Mutating a minibinder against a DUF721 domain-containing protein

The target is a DUF721 domain-containing protein from the unclassified Parcubacteria group: MQGISGILKSTFNKRSVLSKQVQSGMIVEFVNELIHEYWGKKGAEQAKAKFIKNKILTIFTVNAGMSQEIKFKQNKILETVNTRFDERVLNQLKIVAGGIDKGDDIP

The starting binder has 72 residues: PNDFDDEEGYAPRTWETAVLNFMDQAADDPDELDFLIDLLRRFVRRARGNPRYVRRLRRLIRRVRRRRRRLQ

A model of the two together, with the target as the first chain:
Amino acid sequence: MQGISGILKSTFNKRSVLSKQVQSGMIVEFVNELIHEYWGKKGAEQAKAKFIKNKILTIFTVNAGMSQEIKFKQNKILETVNTRFDERVLNQLKIVAGGIDKGDDIP
Amino acid sequence: PNDFDDEEGYAPRTWETAVLNFMDQAADDPDELDFLIDLLRRFVRRARGNPRYVRRLRRLIRRVRRRRRRLQ
Repeated sequence: MQGISGILKSTFNKRSVLSKQVQSGMIVEFVNELIHEYWGKKGAEQAKAKFIKNKILTIFTVNAGMSQEIKFKQNKILETVNTRFDERVLNQLKIVAGGIDKGDDIP
Repeated sequence: PNDFDDEEGYAPRTWETAVLNFMDQAADDPDELDFLIDLLRRFVRRARGNPRYVRRLRRLIRRVRRRRRRLQ
């Protein structure tokens, strides 16, 4: 246990990082596909899933109206994602009105 | 830089890019390439209901295996 912490500090645990990056990237991609499916091209321009932290997926929207649309569907989105990945990969959505373009520029 | 520790769960631009970056960082380390192959195979199992993801994952596995063989 103690040696693992030291390895992470000295070499950065590339294996753990990679596993999270692949899973998070697939989930984000899938949710953006769901947004396009549910709300079409215009919805995909108004909402974008950007990242996951602690099983909370952050979705940026252009305004409160789009945020409310996603909130109404949030249980459906969560169920669909967790079923696709055959595990509870998301616990909730965090929906943020505004800043949709800023998330693209900050990896 | 330990930015990733504070921002755990940030997605890369694409998950495929994350795999390719790992492969570049692994360079000629066969243990890291073997880990990568194992990881991708686990994701193939999870994606078995989605042929598009399976094809993309298998394409990456073939690329990593090709590089792994050159280290023998």

The site follows a helical stretch of the target, from basic Lys14 and Arg15, across hydrophobic Leu18, Val22 and Met26, to acidic Glu29 and Glu33, with Arg84, Phe85 and Glu87 nearby. Every structure and outcome here is computed, so verdicts on binding describe a predicted interface that no experiment has checked. Each mutant is made from the current lead, the best binder so far.

1. Binder Glu8 and Tyr10 only graze the target, the first at Ile52 and Lys53, the second at Phe51. Is predicted binding better after E8D and Y10L, or not? No better, just about the same, so the starting design stays. Neither new residue holds a contact, and these loop side chains probably had little to lose.

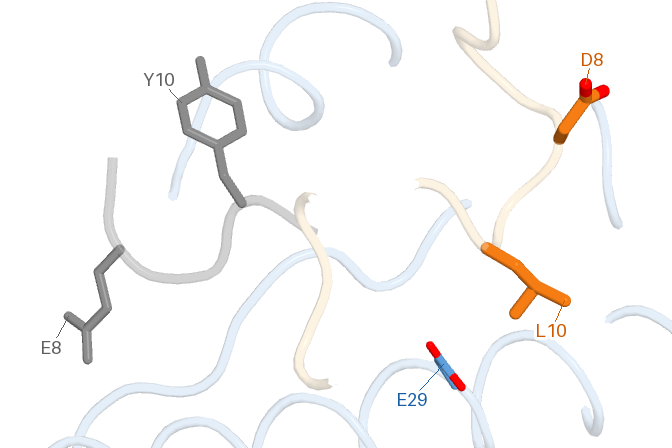
E8D and Y10L with target Glu29, the old binder laid onto the new pose; old side chains are gray, new ones orange and target residues blue. Each close-up shows one of several predicted models, with close polar atoms joined by dashes; the text counts only contacts that most of the models share.

2. Binder Glu7 has no lasting contact, Ala11 rests on target Ser24, and binder Arg46 and Arg56 form salt bridges with target Glu87 and Glu29. Should we expect E7L, A11E, R46H and R56H to leave binding intact, or change it? The prediction changes for the worse. The binder shifts, and its His46 finds target Arg84 and Phe85, but both bridges vanish. Histidine, shorter and mostly neutral, is probably a poor partner for those acids.

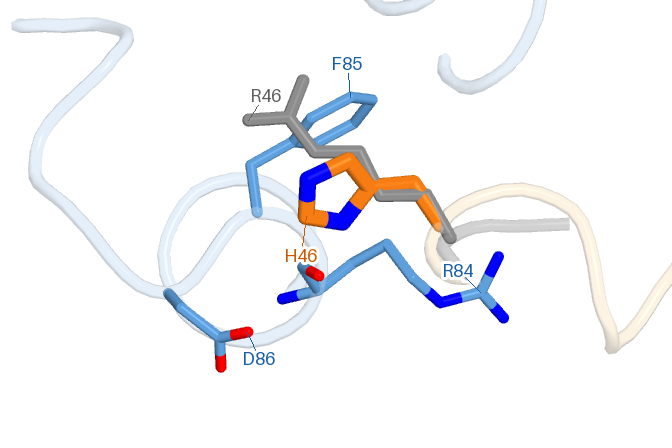
R46H with target Arg84, Phe85 and Asp86, the old binder laid onto the new pose.

3. Binder Phe4 touches target Val17, while binder Trp15 covers target Val22, Gly25 and Met26 and hydrogen-bonds to Glu29. Do F4L and W15M improve, impair or maintain binding? They are predicted to impair it. In a shifted pose, binder Leu4 loses its hold and Met15 keeps only target Met26. Giving up two aromatic surfaces with no new packing may be the cost.

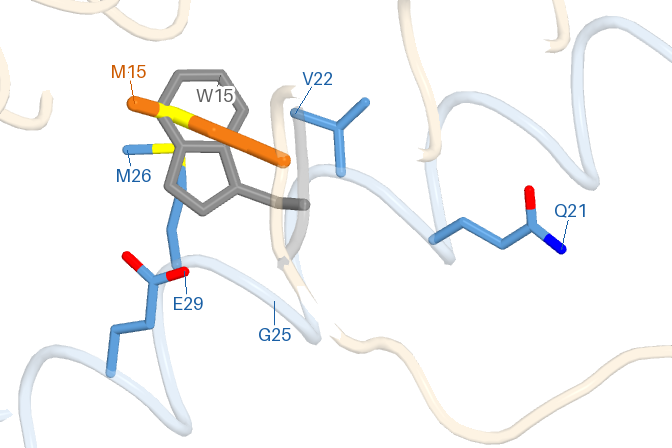
W15M with target Val22, Gly25, Met26 and Glu29.

4. Binder Phe22 lies against target Lys14, Arg15 and Leu18. Binder Asp31 brushes that arginine, Glu32 pairs with it, and Asn50 touches target Arg84. Is binding better after F22Q, D31I, E32D and N50D? No, it is predicted to be far worse. No reliable pose emerges, so contacts cannot explain the result, though losing the ring is one suspect.

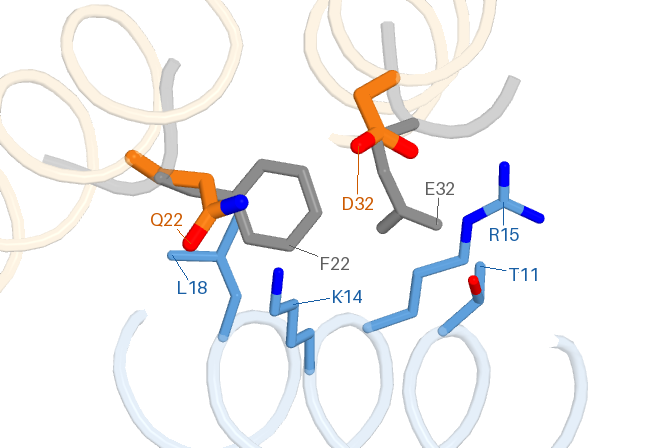
F22Q and E32D with target Thr11, Lys14, Arg15 and Leu18.

5. Binder Asp6 has no steady partner, and Ala11 meets target Ser24. Binder Tyr53 lies on target Met26 and hydrogen-bonds to Glu29, the acid that binder Arg56 pairs with. Should D6F, A11S, Y53F and R56Y leave binding intact? The predicted change is much for the worse. The pose moves, bringing binder Ser11 to target Asp104. Binder Phe53 keeps its packing, but neither it nor Tyr56 bonds to target Glu29, and the lost salt bridge plausibly contributes.

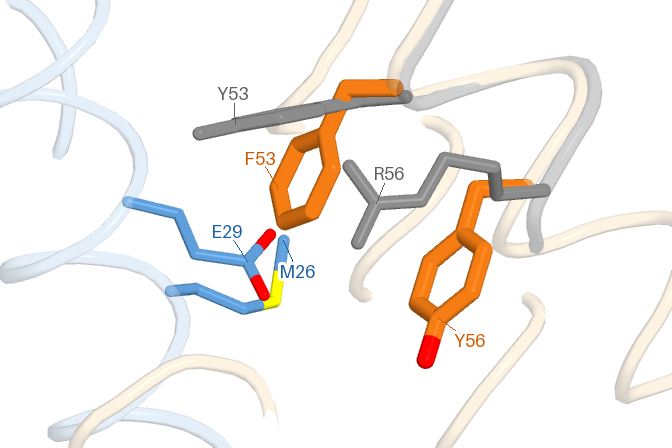
Y53F and R56Y with target Met26 and Glu29, the old binder laid onto the new pose.

6. Binder Gly9 makes a backbone hydrogen bond with target Ile52, Tyr10 grazes target Phe51, Trp15 covers the hydrophobic middle, and Ala18 touches target Gln21. Do G9I, Y10T, W15I and A18F help, harm or maintain binding? They are expected to harm it greatly. Binder Phe18 keeps target Gln21, and binder Ile15 keeps target Val22 and Gly25. But the pose shifts, and hydrogen bonds to target Ile52 and Glu29 disappear, losses that probably add up.

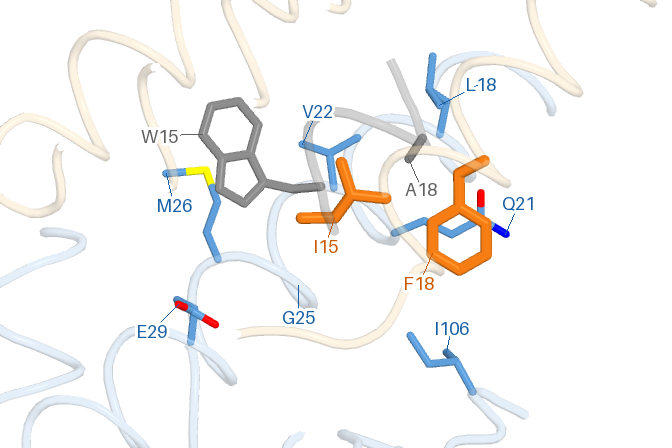
W15I and A18F with target Gln21, Val22, Gly25, Met26 and Glu29.

7. Binder Glu8 and Gly9 lie by target Ile52, binder Val19 skims target Leu18 and Val22, and binder Phe22 covers target Lys14, Arg15 and Leu18. Is predicted binding better after E8S, G9P, V19E and F22E? No, far worse. With no trustworthy pose, we can only infer why: two new charges would face hydrophobic surface, and proline cannot donate a backbone hydrogen bond.

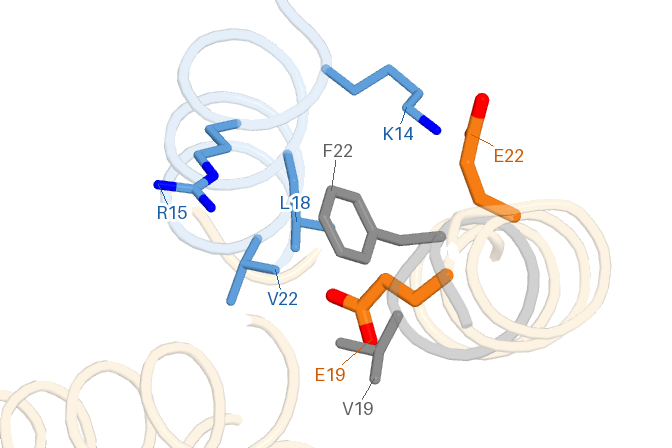
F22E and V19E with target Lys14, Arg15, Leu18 and Val22, the mutant laid onto the earlier pose.

8. Binder Phe35 leans on target Arg15, while binder Tyr53 touches target Met26 and hydrogen-bonds to Glu29. Should we expect F35W and Y53M to preserve binding, or change it? The prediction changes for the better, and this mutant becomes the current lead. Binder Trp35 reaches target Leu18 as well as Arg15, and binder Met53 keeps target Met26 without the hydrogen bond. The broader ring or the flexible methionine may fit more closely, but we cannot separate them.

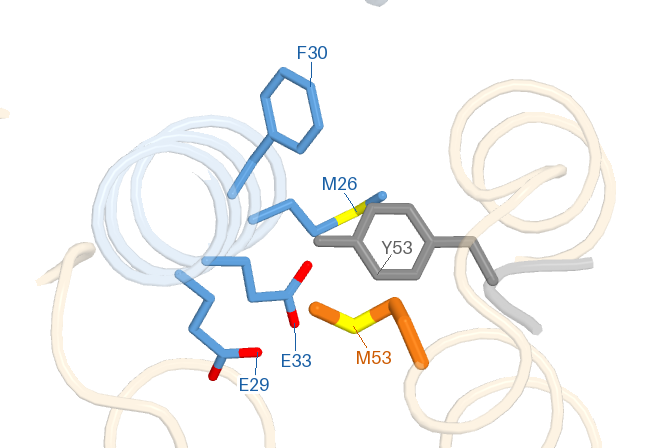
Y53M with target Met26, Glu29, Phe30 and Glu33.

9. Binder Glu8 and Pro12 now lack steady contacts, Trp35 spans target Arg15 and Leu18, and binder Arg46 pairs with target Glu87. Do E8G, P12G, W35F and R46K improve, impair or maintain binding? They are predicted to maintain it, so the current lead stands. Binder Phe35 gives up target Leu18, but Lys46 keeps the bridge and adds a hydrogen bond to target Gln23, and binder Gly8 bonds to the backbone of target Ile52. Gains and losses may cancel.

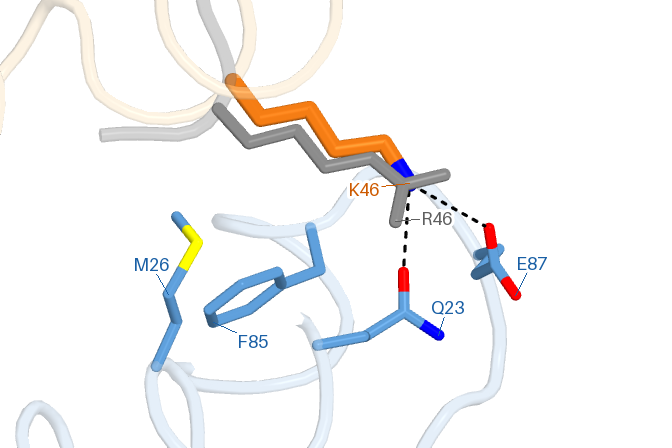
R46K with target Gln23, Met26, Phe85 and Glu87.

10. In the current lead, Phe4 has no stable partner, Glu32 pairs with target Arg15, Arg46 pairs with target Glu87, and Asn50 hardly reaches target Glu33. Is predicted binding better after F4Y, E32D, R46K and N50R? Better, yes, and all four are carried forward. Binder Asp32 bridges both target Lys14 and Arg15. Binder Lys46 keeps its bridge and hydrogen-bonds to target Gln23 and the Phe85 backbone. Binder Arg50 lies on target Phe30 and pairs with Glu33, despite the target's nearby Arg84. Fuller charge pairing at both ends of the site seems the likely gain.

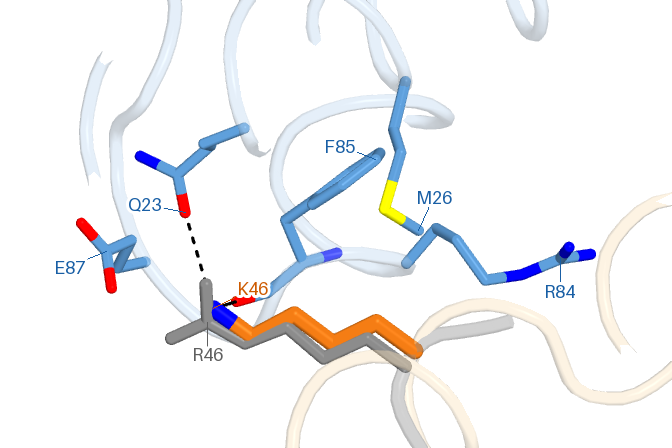
R46K with target Gln23, Arg84, Phe85 and Glu87.

11. Binder Asp5 brushes target Phe51, and binder Ala18 sits on target Gln21. Should D5N and A18L leave binding intact, or change it? They leave it intact in the prediction, and are not kept. The pose shifts, but the new leucine still meets only target Gln21, so its extra bulk apparently finds little to grip.

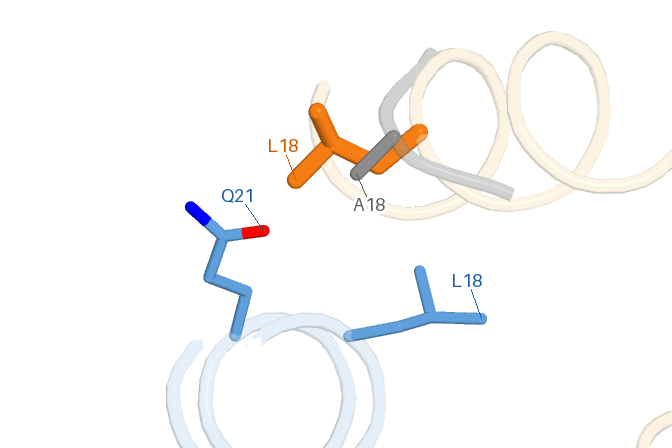
A18L with target Leu18 and Gln21.

12. Binder Asp3 and Asp6, in the opening loop, make no lasting contact. Do D3Y and D6A strengthen, weaken or maintain binding? They are expected to maintain it, and the current lead stays. Binder Tyr3 settles against target Phe51 and Lys102, but contacts from a presumably mobile loop may be worth little.

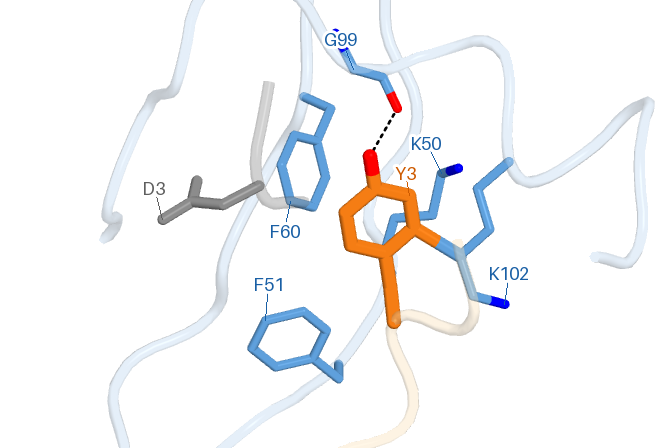
D3Y with target Phe51 and Lys102, the old binder laid onto the new pose.

13. Binder Trp15 covers target Val22 and Gly25 and bonds to Glu29, while binder Phe43 covers target Val22, Gln23 and Met26. Is predicted binding better after W15I and F43W? No, about the same, and neither is kept. The pose shifts, binder Ile15 trades the hydrogen bond for packing against target Met26, and binder Trp43 extends to target Phe85. The larger ring may offset the smaller side chain. W15I also appears in mutant 6, so its company evidently matters.

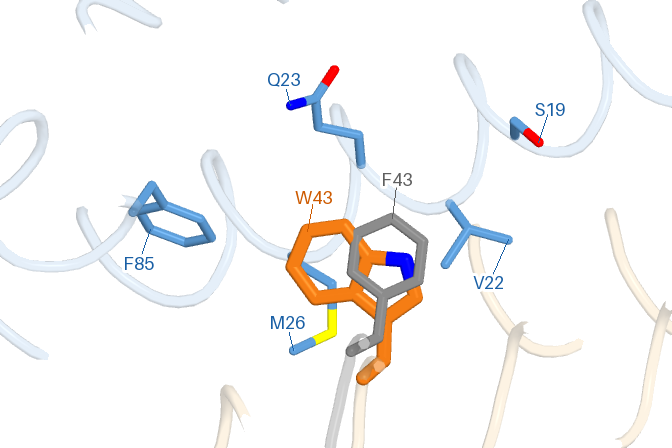
F43W with target Val22, Gln23, Met26 and Phe85.

14. Binder Arg13 has no steady contact, Leu39 rests on target Leu18 and Ser19, and binder Arg50 and Arg56 pair with target Glu33 and Glu29. Should we expect R13K, L39V, R50E and R56Q to change binding? Yes, the prediction worsens. The binder moves, its Val39 scarcely reaches the target, and both bridges go. Binder Glu50 now sits near target Glu33, where like charges probably repel.

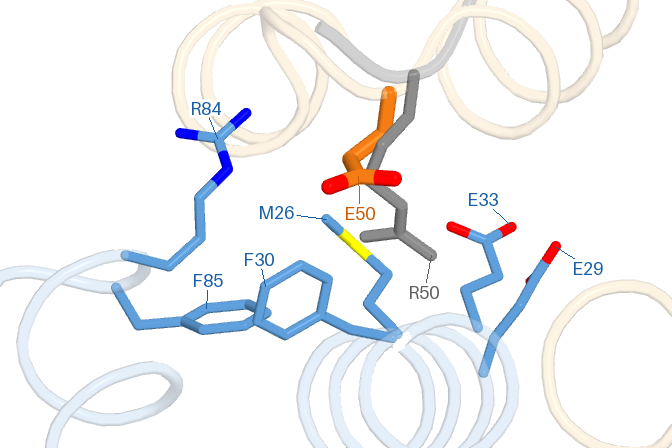
R50E with target Phe30, Glu33 and Arg84.

15. Binder Pro12 touches target Val28, and binder Val19 skims target Leu18 and Val22. Binder Asp32 bridges target Lys14 and Arg15, and binder Arg50 bridges target Glu33. Do P12K, V19L, D32Y and R50N improve, impair or maintain binding? They are predicted to impair it severely. In the altered pose, binder Leu19 packs more fully, but Lys12 has no partner. Binder Tyr32 merely rests on target Arg15, and binder Asn50 hydrogen-bonds to target Glu33. These neutral contacts seem poor substitutes for salt bridges.

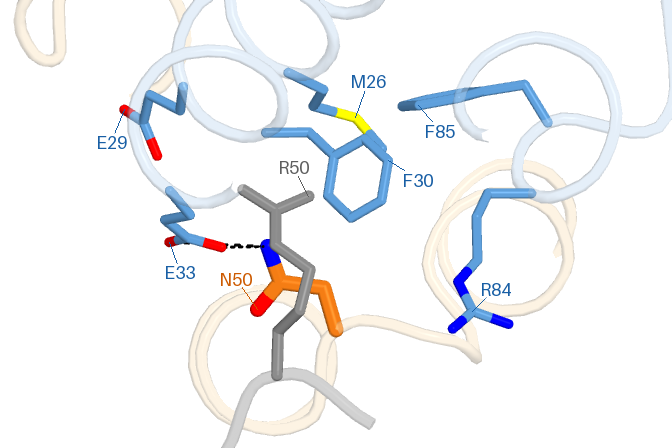
R50N with target Phe30, Glu33 and Arg84.

16. Binder Tyr10 now touches target Gln21. Binder Phe22 and Asp32 both engage target Lys14 and Arg15, the ring also covers target Leu18, and binder Asp31 grazes the arginine. Is predicted binding better after Y10W, F22L, D31G and D32N? No, much worse. The pose shifts and binder Trp10 meets target Lys102. Binder Leu22 keeps only target Leu18, while binder Asn32 touches target Phe12 and hydrogen-bonds to Arg15. The basic patch loses both a ring and a countercharge, which probably explains much of the drop.

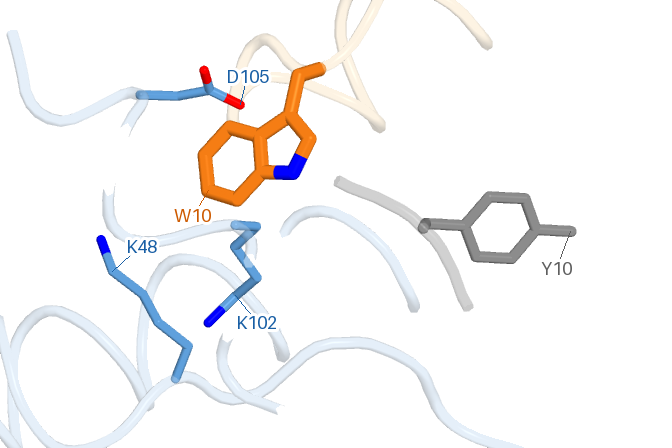
Y10W with target Lys48, Lys102 and Asp105, the old binder laid onto the new pose.

17. Binder Asn2 has no regular partner, Tyr10 meets target Gln21, Phe22 covers the basic patch and target Leu18, and binder Leu57 touches target Met26. Should N2P, Y10I, F22Y and L57E leave binding intact? They change it for the worse in the prediction. Binder Tyr22 and Glu57 keep the old packing, but Ile10 loses contact, and salt bridges to target Lys14 and Glu87 lapse elsewhere. A charge against methionine may be unfavorable, though the contacts single out no culprit.

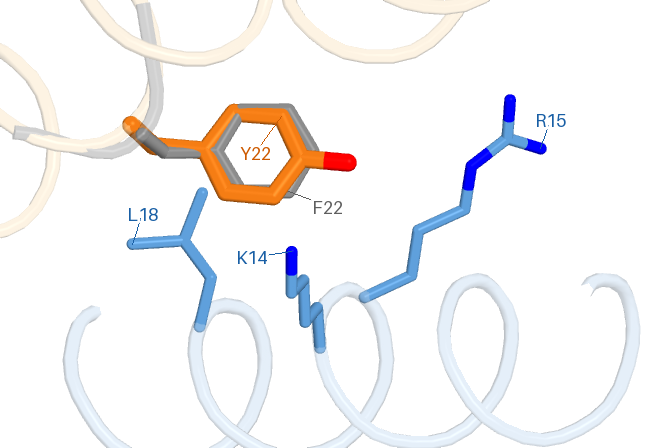
F22Y with target Lys14, Arg15 and Leu18.

18. Binder Asp6 holds no contact, and Leu39 lies on target Leu18 and Ser19. Do D6H and L39R improve, impair or maintain binding? They are predicted to maintain it, and the current lead stays. Binder His6 just brushes target Asp104, and binder Arg39 hydrogen-bonds to target Ser19, perhaps repaying the lost packing.

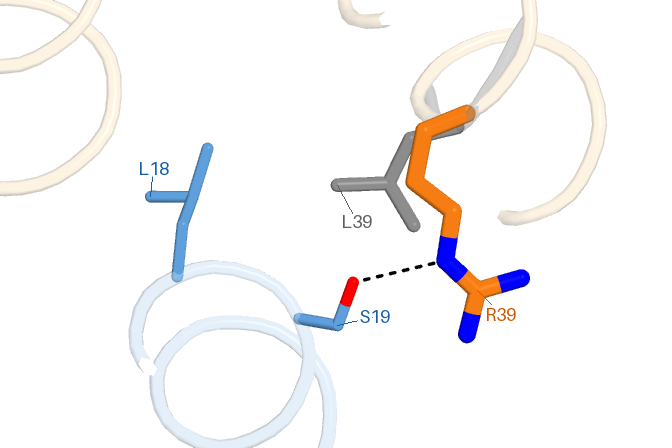
L39R with target Leu18 and Ser19.

The best design overall is mutant 10, which carries F4Y, E32D, F35W, R46K, N50R and Y53M. Its interface is modelled with confidence, and it is predicted to bind far better than the starting design.

Its sequence is: PNDYDDEEGYAPRTWETAVLNFMDQAADDPDDLDWLIDLLRRFVRKARGRPRMVRRLRRLIRRVRRRRRRLQ

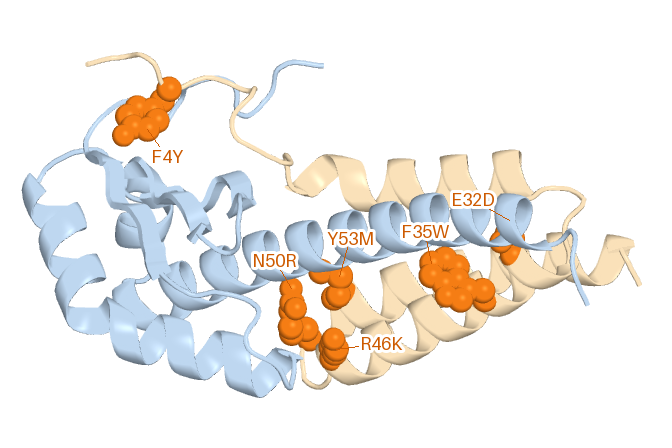
The whole final complex, with the target pale blue, the binder pale orange and side chains that differ from the start as orange spheres.

So what does this target want? The predictions favor a hydrophobic middle with matched charges at either end, though mutations come in groups and each position's role is inferred. At target Lys14, Arg15 and Leu18, they favor binder Phe22, an aromatic ring such as Trp35, and an acid at position 32. Over target Val22 and Met26, they favor hydrophobic side chains at binder positions 15, 43, 53 and 57, with some freedom in size. Beyond that, they favor binder Lys46, Arg50 and Arg56, facing target Glu87, Glu33 and Glu29 respectively.

Binder positions 18 and 39 and much of the opening loop appear more forgiving. The predictions argue against replacing binder Phe22, removing the charge at position 32 or 56, or placing an acid at position 50, since every mutant that does so fares worse.